# Side-chain changes in a nanobody directed at a DUF6848 domain-containing protein

The target was a DUF6848 domain-containing protein from Eubacteriales.

Target sequence (possibly a single domain of the protein): MEQNKKAATKLEELREAYKSTGKKVYEVTITIEEDDESKKELGFIFRKPNTASYDRYMKMASASSTKAIRTFIQDNIVPEQEEELRDVVEEYPASAISIGEKLLYMLGLSKATSVKKL

Starting nanobody, numbered sequentially along the chain: QVQLVESGGGLVQAGGSLTLSCVASGRNLRRYTIGWFRQAPGKEREFVAAILVSLGVTNYADSVKGRFTISRDDAKNTVYLQMNSLKPEETAVYYCAARDGPLPRSSAEDYDYWGQGTQVTVSS

In silico complex, binder last:
Amino acid sequence: MEQNKKAATKLEELREAYKSTGKKVYEVTITIEEDDESKKELGFIFRKPNTASYDRYMKMASASSTKAIRTFIQDNIVPEQEEELRDVVEEYPASAISIGEKLLYMLGLSKATSVKKL
Amino acid sequence: QVQLVESGGGLVQAGGSLTLSCVASGRNLRRYTIGWFRQAPGKEREFVAAILVSLGVTNYADSVKGRFTISRDDAKNTVYLQMNSLKPEETAVYYCAARDGPLPRSSAEDYDYWGQGTQVTVSS
């Protein structure tokens, strides 16, 4: 409970700090169910990816989409949350997929089939 | 766990300048807000300046605005406090502190990790 409260306070402060700078960021929220039938919501803030990050994702995705998405989210997490993201992904490996798919959707990378259908 | 070591303290004439360094090990400073605090004999610890290292967002005590500048060097994992136009009443032990949160808070209670301090003495 205390760690969840501290993380929620840190997230609120991160929103304020990045908003004050005008830097473009993307917030992804996931829900994790804990062993005792309790739930916690976790929020992660990502920077706008650069070309190198996109290139790395595309190269890795051909061999392993799971490894590519884990690397992509870790590449782009704000520095203040790098360790928190790593810890969550280690404890809940499926969270990386949930986080990464939401991030890719917000970036417009989740689906590229429209070209064929036009 | 981040470990902080201050350096650059010493004796300086009133009106002079001094640069303090806060070198971090164990973790990257980009995770943290770094604050400088000072404590004169018989007084409470006083906020001087803070910087959110990742973004360069700063906060200064009113008493030092325009004379002190907080900055960072990411490659050296170091935060600096440039102190210009020093006054005798600024004689104190200066502490570097790290907060695991992004706002450059002015309250010492918000800071989790502390260095050992460096003495600054400003002579009349």

All structures and effects on binding described here were computed, and none was measured in an experiment.

## 1. Positions 54 and 57

Threonine in place of Ser54 and isoleucine in place of Val57, both in the nanobody's CDR2, scored far below the starting design. Ser54 had rested against the target's Pro79 and formed a hydrogen bond with its Glu80, while Val57 only grazed target Thr21. The variant could not be placed reliably on the target. Threonine keeps a hydroxyl group, but its extra methyl may have crowded the target loop; the effects of the two changes could not be separated. The starting design remained the running best.

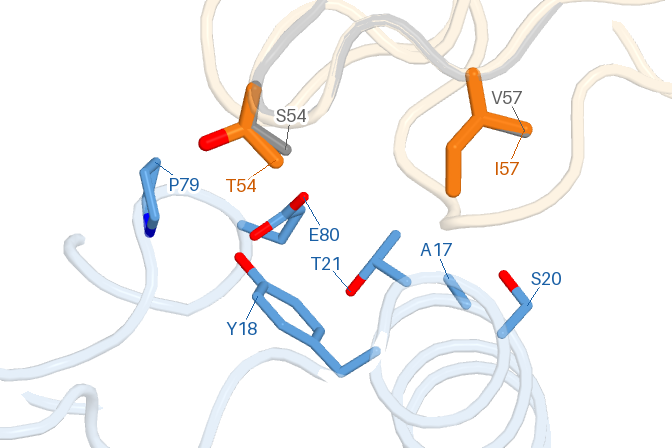
Thr54 and Ile57 laid onto the earlier design's pose near target Thr21, Pro79 and Glu80, with old side chains in gray, new ones in orange and target residues in blue. Only one of the repeated predictions is pictured each time, with dashes for its possible hydrogen bonds; the text follows the consensus of the predictions, so the two can differ.

## 2. Positions 29 and 34

With isoleucine in place of Leu29 and methionine in place of Ile34, predicted binding was improved. Neither CDR1 position made a lasting contact with the target before or after, so the contacts did not explain the gain. Altered packing within the nanobody may have helped to position the loop. Both changes entered the running best.

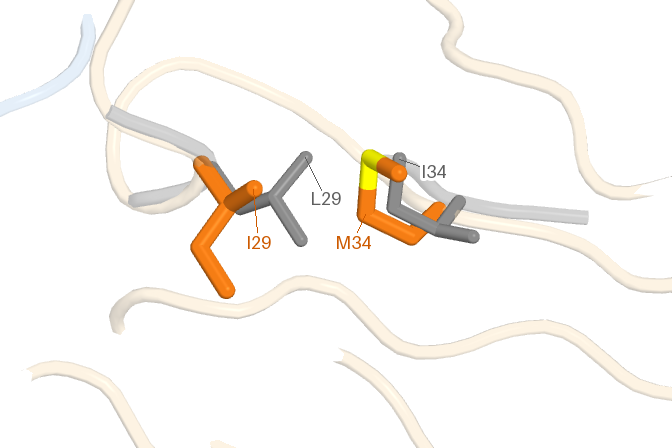
Isoleucine in place of Leu29 and methionine in place of Ile34, with no target residue near enough to be drawn.

## 3. Positions 100 and 103

Proline in place of Asp100 and lysine in place of Leu103, both in CDR3, greatly reduced predicted binding. Asp100 had formed a salt bridge with target Lys10, which the uncharged proline merely brushed. Leu103 had lain against Glu13 and Glu16 on the same target helix. Lysine kept only the contact with Glu13 and formed no salt bridge despite its acidic neighbours. Lost charge pairing, poorer packing or proline's constraint on the backbone could each have contributed. Neither change was kept.

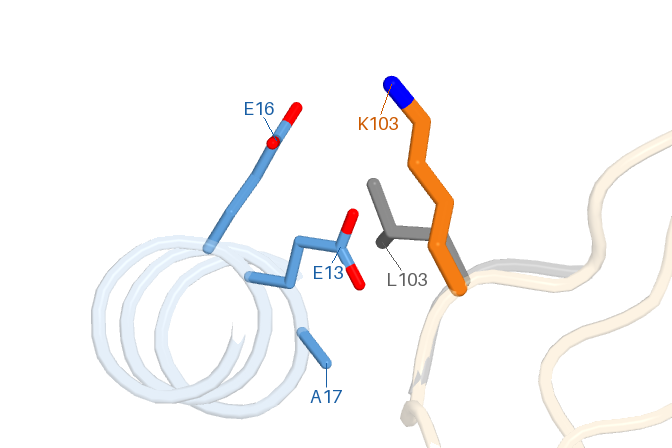
Lysine in place of Leu103, beside target Glu13, Glu16 and Ala17.

## 4. Position 31

Tryptophan in place of Arg31 in CDR1 ranked far lower than the running best. The arginine had formed salt bridges with target Glu83 and Glu84, although it also lay near the like charge of target Lys10. With tryptophan, no dependable binding arrangement emerged. A bulky, neutral ring cannot pair with carboxylates as arginine does, and this single change suggested that the attraction to the acidic patch outweighed any repulsion from the lysine. Arg31 was retained.

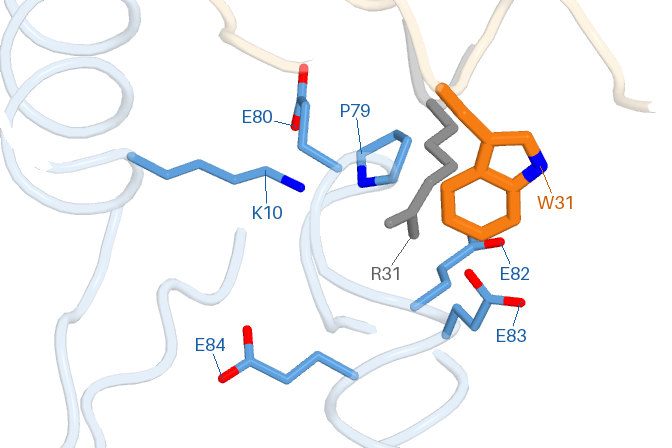
Tryptophan in place of Arg31, among target Lys10, Glu83, Glu84 and neighbouring residues.

## 5. Positions 54 and 99

A variant with glycine in place of Ser54 and lysine in place of Arg99 scored far below the running best. Its position on the target was uncertain. Glycine removed the hydroxyl that could bond to target Glu80 and left no side chain to meet target Pro79. In CDR3, Arg99 had formed a salt bridge with target Glu13; lysine preserves the charge but has less reach and a different hydrogen-bonding geometry. Either change might have been responsible, and both were discarded.

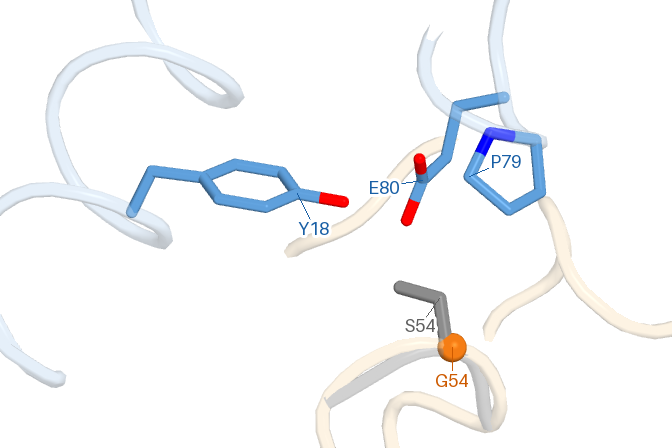
Glycine in place of Ser54, laid onto the earlier design's pose near target Tyr18, Pro79 and Glu80.

## 6. Positions 55 and 57

Isoleucine in place of Leu55, together with proline in place of Val57, was expected to reduce affinity. Like leucine, Ile55 nestled against the target's Ala17, Tyr18, Thr21 and Lys23, and Pro57 met target Thr21 more fully than valine had. Elsewhere, the nanobody's Arg30 lost its salt bridge with target Glu82, and its Asp100 came close to the like-charged target Glu84. The local contacts did not account for the decline, which may have reflected a shift in how the nanobody sat. The running best was unchanged.

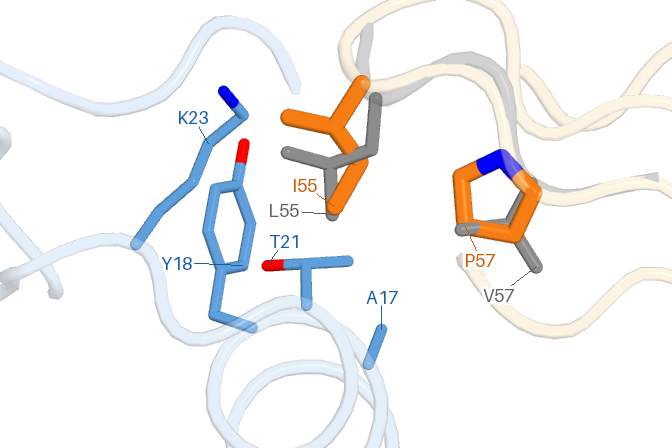
Isoleucine in place of Leu55 and proline in place of Val57, beside target Ala17, Tyr18, Thr21 and Lys23.

## 7. Position 30

Leucine in place of Arg30 left predicted binding essentially unchanged. This CDR1 arginine had leaned on target Pro79 and formed a salt bridge with target Glu82, whereas leucine made only glancing contact with the target's Pro79 and Glu80. The bridge therefore appeared to add little overall, perhaps because pairing charges at a protein surface only just repays the cost of stripping water from them. The change was not carried forward.

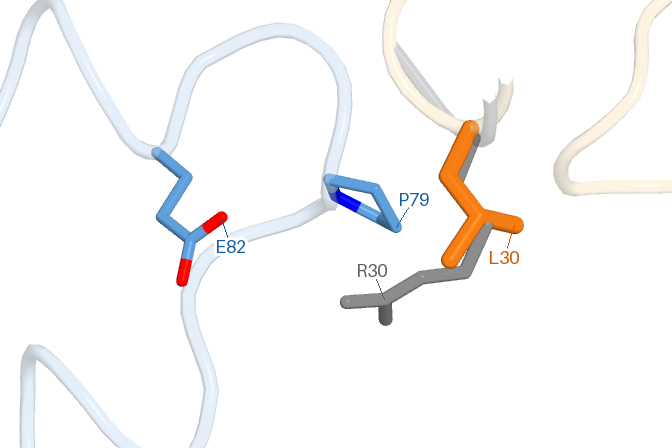
Leucine in place of Arg30, near target Pro79 and Glu82.

## 8. Positions 27 and 31

The design with glycine in place of Arg27 and threonine in place of Arg31 ranked lower than the running best. Arg27 had lain along target Glu83 and formed a salt bridge with it, but glycine made no persistent contact. Thr31 settled against target Pro79 and gave up the bridges to target Glu83 and Glu84. Removing positive charge opposite this acidic patch was a likely cause, consistent with step 4, although the share of each change was unknown. Both arginines were kept.

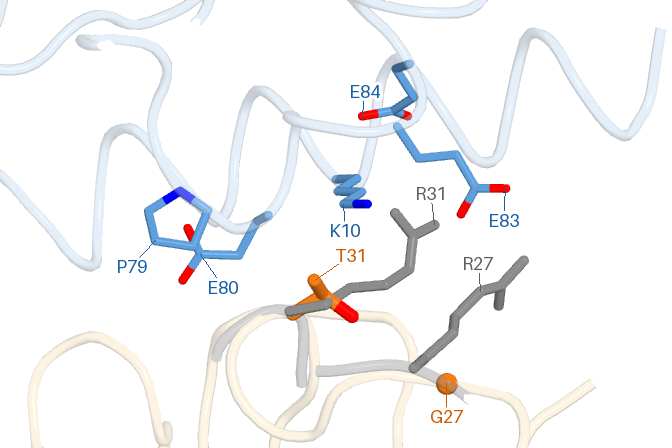
Glycine in place of Arg27 and threonine in place of Arg31, near target Pro79, Glu83 and Glu84.

## 9. Position 55

Predicted binding was reduced by valine in place of Leu55. The shorter side chain still reached the target's Tyr18, Thr21 and Lys23 but no longer met its Ala17. The nanobody's Ser54 gained a hydrogen bond to target Tyr18, while its Asp100 again approached target Glu84. Together with step 6, this suggested that leucine's shape suited the site better than a side chain branched next to the backbone. Leu55 stayed.

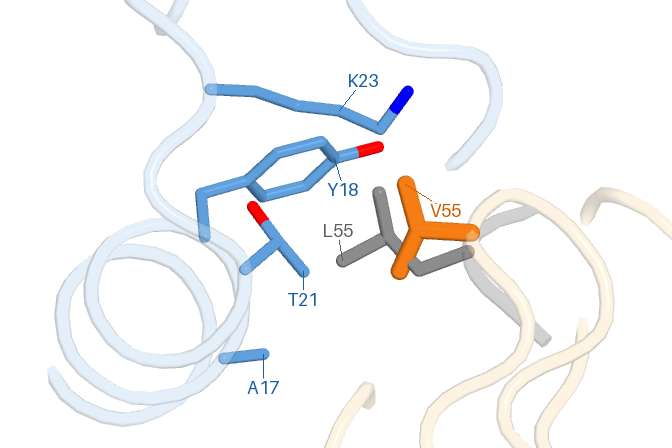
Valine in place of Leu55, beside target Ala17, Tyr18, Thr21 and Lys23.

## 10. Positions 30 and 55

Lysine in place of Arg30 and alanine in place of Leu55 scored far below the running best. No trustworthy model of the complex was obtained. Alanine removed most of the nonpolar side chain that had covered the target's Ala17, Tyr18, Thr21 and Lys23, while lysine preserved the charge facing target Glu82. Because position 30 had tolerated leucine and position 55 had been sensitive even to valine, alanine was the likelier cause, though it was not tested alone. Neither change was adopted.

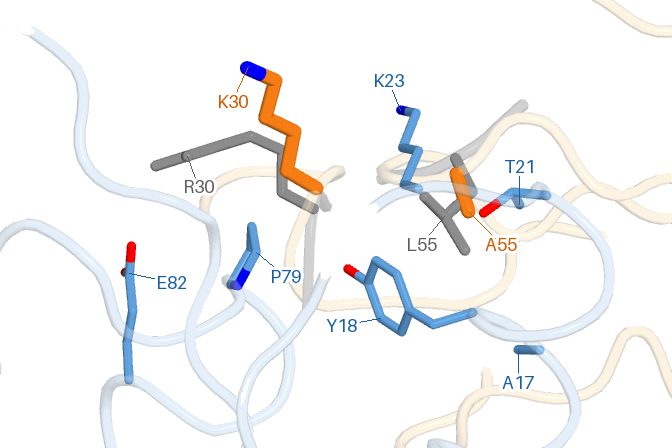
Lysine in place of Arg30 and alanine in place of Leu55, with target Ala17, Tyr18, Thr21, Lys23, Pro79 and Glu82.

## 11. Position 101

Leucine in place of Gly101 in CDR3 was expected to enhance affinity. Glycine had only skimmed target Glu13, whereas leucine lay against the target's Thr9 and Lys10. The adjacent nanobody residues also engaged more closely: Pro102 gained contact with target Lys10, and the backbone of Leu103 formed a hydrogen bond with target Glu13. Threonine's methyl group and lysine's carbon chain offer nonpolar surface even on a charged helix, and leucine probably took advantage of it while steadying the loop. This variant became the running best.

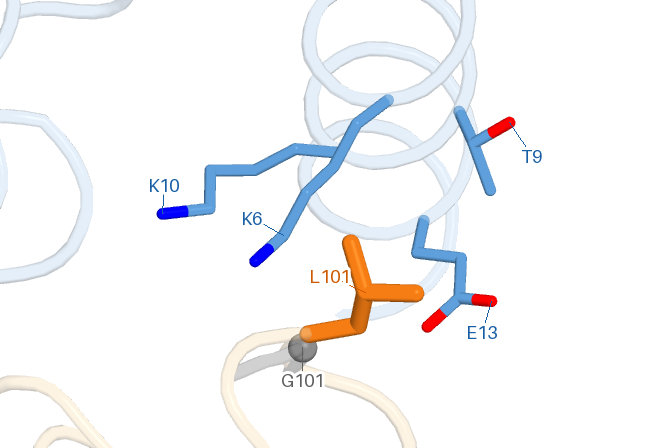
Leucine in place of Gly101, near target Lys6, Thr9, Lys10 and Glu13.

## 12. Positions 31 and 100

Histidine in place of Arg31 and glutamine in place of Asp100 ranked lower than the new running best. His31 formed a hydrogen bond with the backbone of target Pro79 and touched target Glu82, but the salt bridges to target Glu83 and Glu84 were gone. Asp100 had by now paired with both Lys6 and Lys10 of the target; glutamine kept contact and a hydrogen bond with Lys6 alone. Neutral hydrogen bonds apparently did not make up for the lost charge pairs, though the two changes were not separated. Both were dropped.

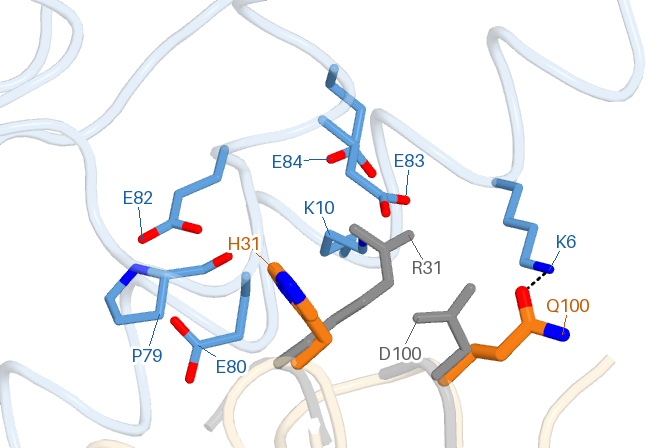
Histidine in place of Arg31 and glutamine in place of Asp100, with target Lys6, Lys10, Pro79, Glu82, Glu83 and Glu84.

## 13. Positions 27 and 99

With asparagine in place of Arg27 and isoleucine in place of Arg99, predicted binding was sharply reduced. The variant lacked a well-defined position on the target. Arg27 had paired with target Glu83 and Arg99 with target Glu13, and neither shorter, neutral replacement could form a salt bridge. Losing charge complementarity on both target helices at once was a plausible explanation, without showing which mattered more. The running best stood.

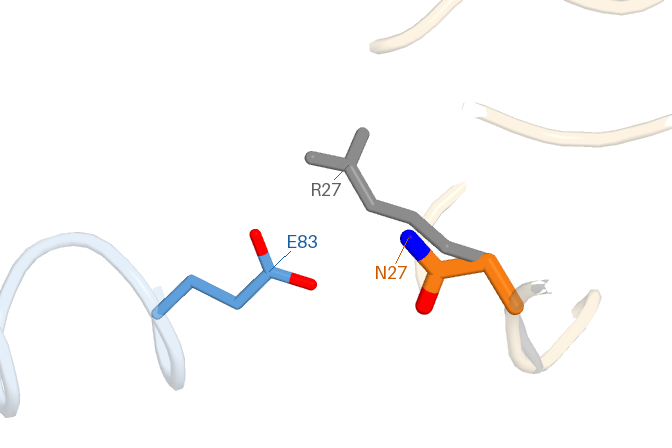
Asparagine in place of Arg27, laid onto the earlier design's pose beside target Glu83.

## 14. Positions 52 and 57

Methionine in place of Leu52 and isoleucine in place of Val57 scored above the running best. Leu52 had been in marginal contact with the target's Ala17 and Glu80, and Val57 with its Ser20 and Thr21. Both new side chains pressed against target Ala17, and Ile57 also covered target Thr21, which the nanobody's Leu55 ceased to contact. Alanine's small side chain leaves room on a helix surface that the longer methionine and larger isoleucine probably filled, although neither could be credited alone. The presence of Ile57 here also pointed to Thr54 as the likelier problem in step 1. Both changes joined the running best.

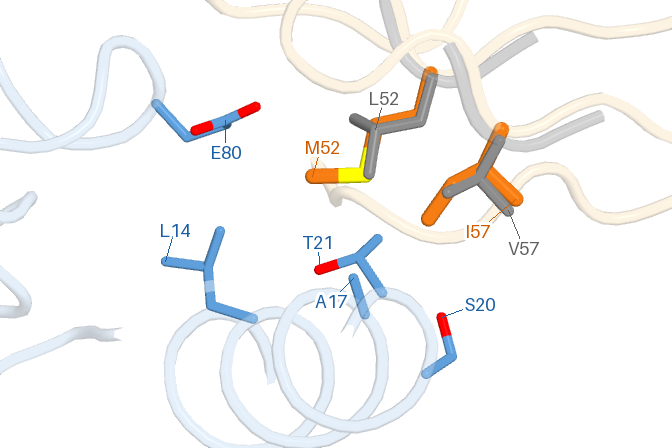
Methionine in place of Leu52 and isoleucine in place of Val57, near target Leu14, Ala17, Ser20, Thr21 and Glu80.

## 15. Positions 54 and 101

Lysine in place of Ser54 and tyrosine in place of Leu101 ranked far lower than the running best. The complex could not be modelled with confidence. Lysine might in principle pair with target Glu80, but it is much longer than the serine that fitted beside target Pro79. Tyrosine put a large, rigid ring where leucine had met the target's Thr9 and Lys10. Crowding at either site was possible, and neither change was retained.

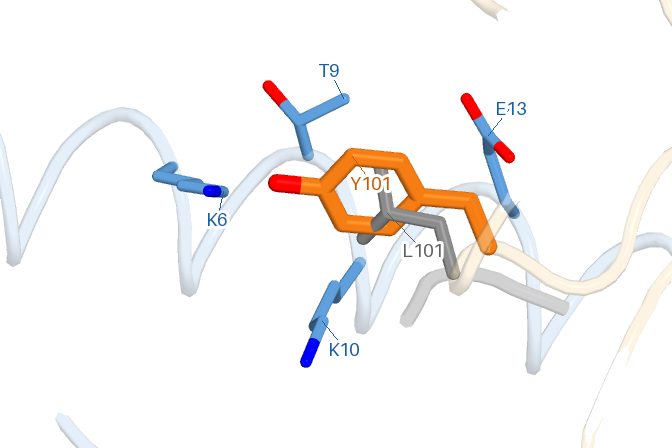
Tyrosine in place of Leu101, near target Lys6, Thr9, Lys10 and Glu13.

## The best design and what the predictions favor

The design from step 14 was the best overall. It carried Ile29, Met34, Met52, Ile57 and Leu101, ranked far higher than the starting nanobody, and had a confidently predicted interface.

Final sequence: QVQLVESGGGLVQAGGSLTLSCVASGRNIRRYTMGWFRQAPGKEREFVAAIMVSLGITNYADSVKGRFTISRDDAKNTVYLQMNSLKPEETAVYYCAARDLPLPRSSAEDYDYWGQGTQVTVSS

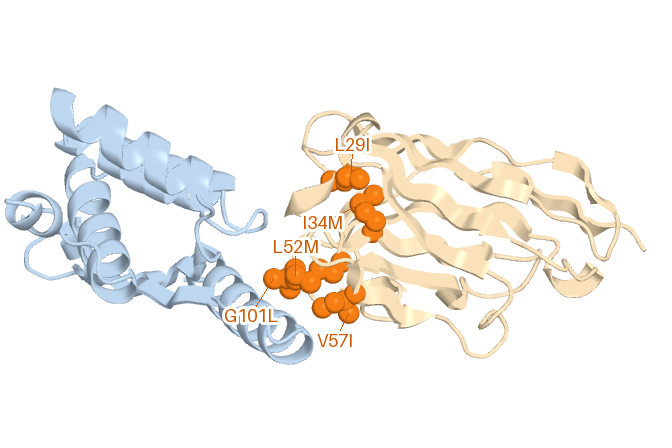
The whole final complex, with the target in pale blue, the nanobody in pale orange and side chains that differ from the start as orange spheres.

The predictions favored a binder that matched the target's charges: Arg27 and Arg31 opposite the acidic patch of Glu83 and Glu84, Arg99 opposite Glu13, and Asp100 opposite Lys6 and Lys10. Among these binder positions, only 31 was tested alone. The binder's Arg105 also paired with target Glu13 but was never varied, while the salt bridge from its Arg30 appeared dispensable.

They also favored medium-sized nonpolar side chains along the target's first helix. The binder's Leu101 covered Thr9 and Lys10, its Pro102 and Leu103 surrounded Glu13, and its Met52, Leu55 and Ile57 gathered around Ala17, extending to Tyr18 and Thr21. Beside target Pro79 and Glu80, a small hydrogen-bonding serine at binder position 54 was preferred; every replacement scored far lower, although each came with a second change.

The predictions argued against neutralizing the binder's charges at positions 27, 31, 99 and 100, shortening Leu55 or replacing Ser54, and gave no support for large aromatic rings at positions 31 or 101.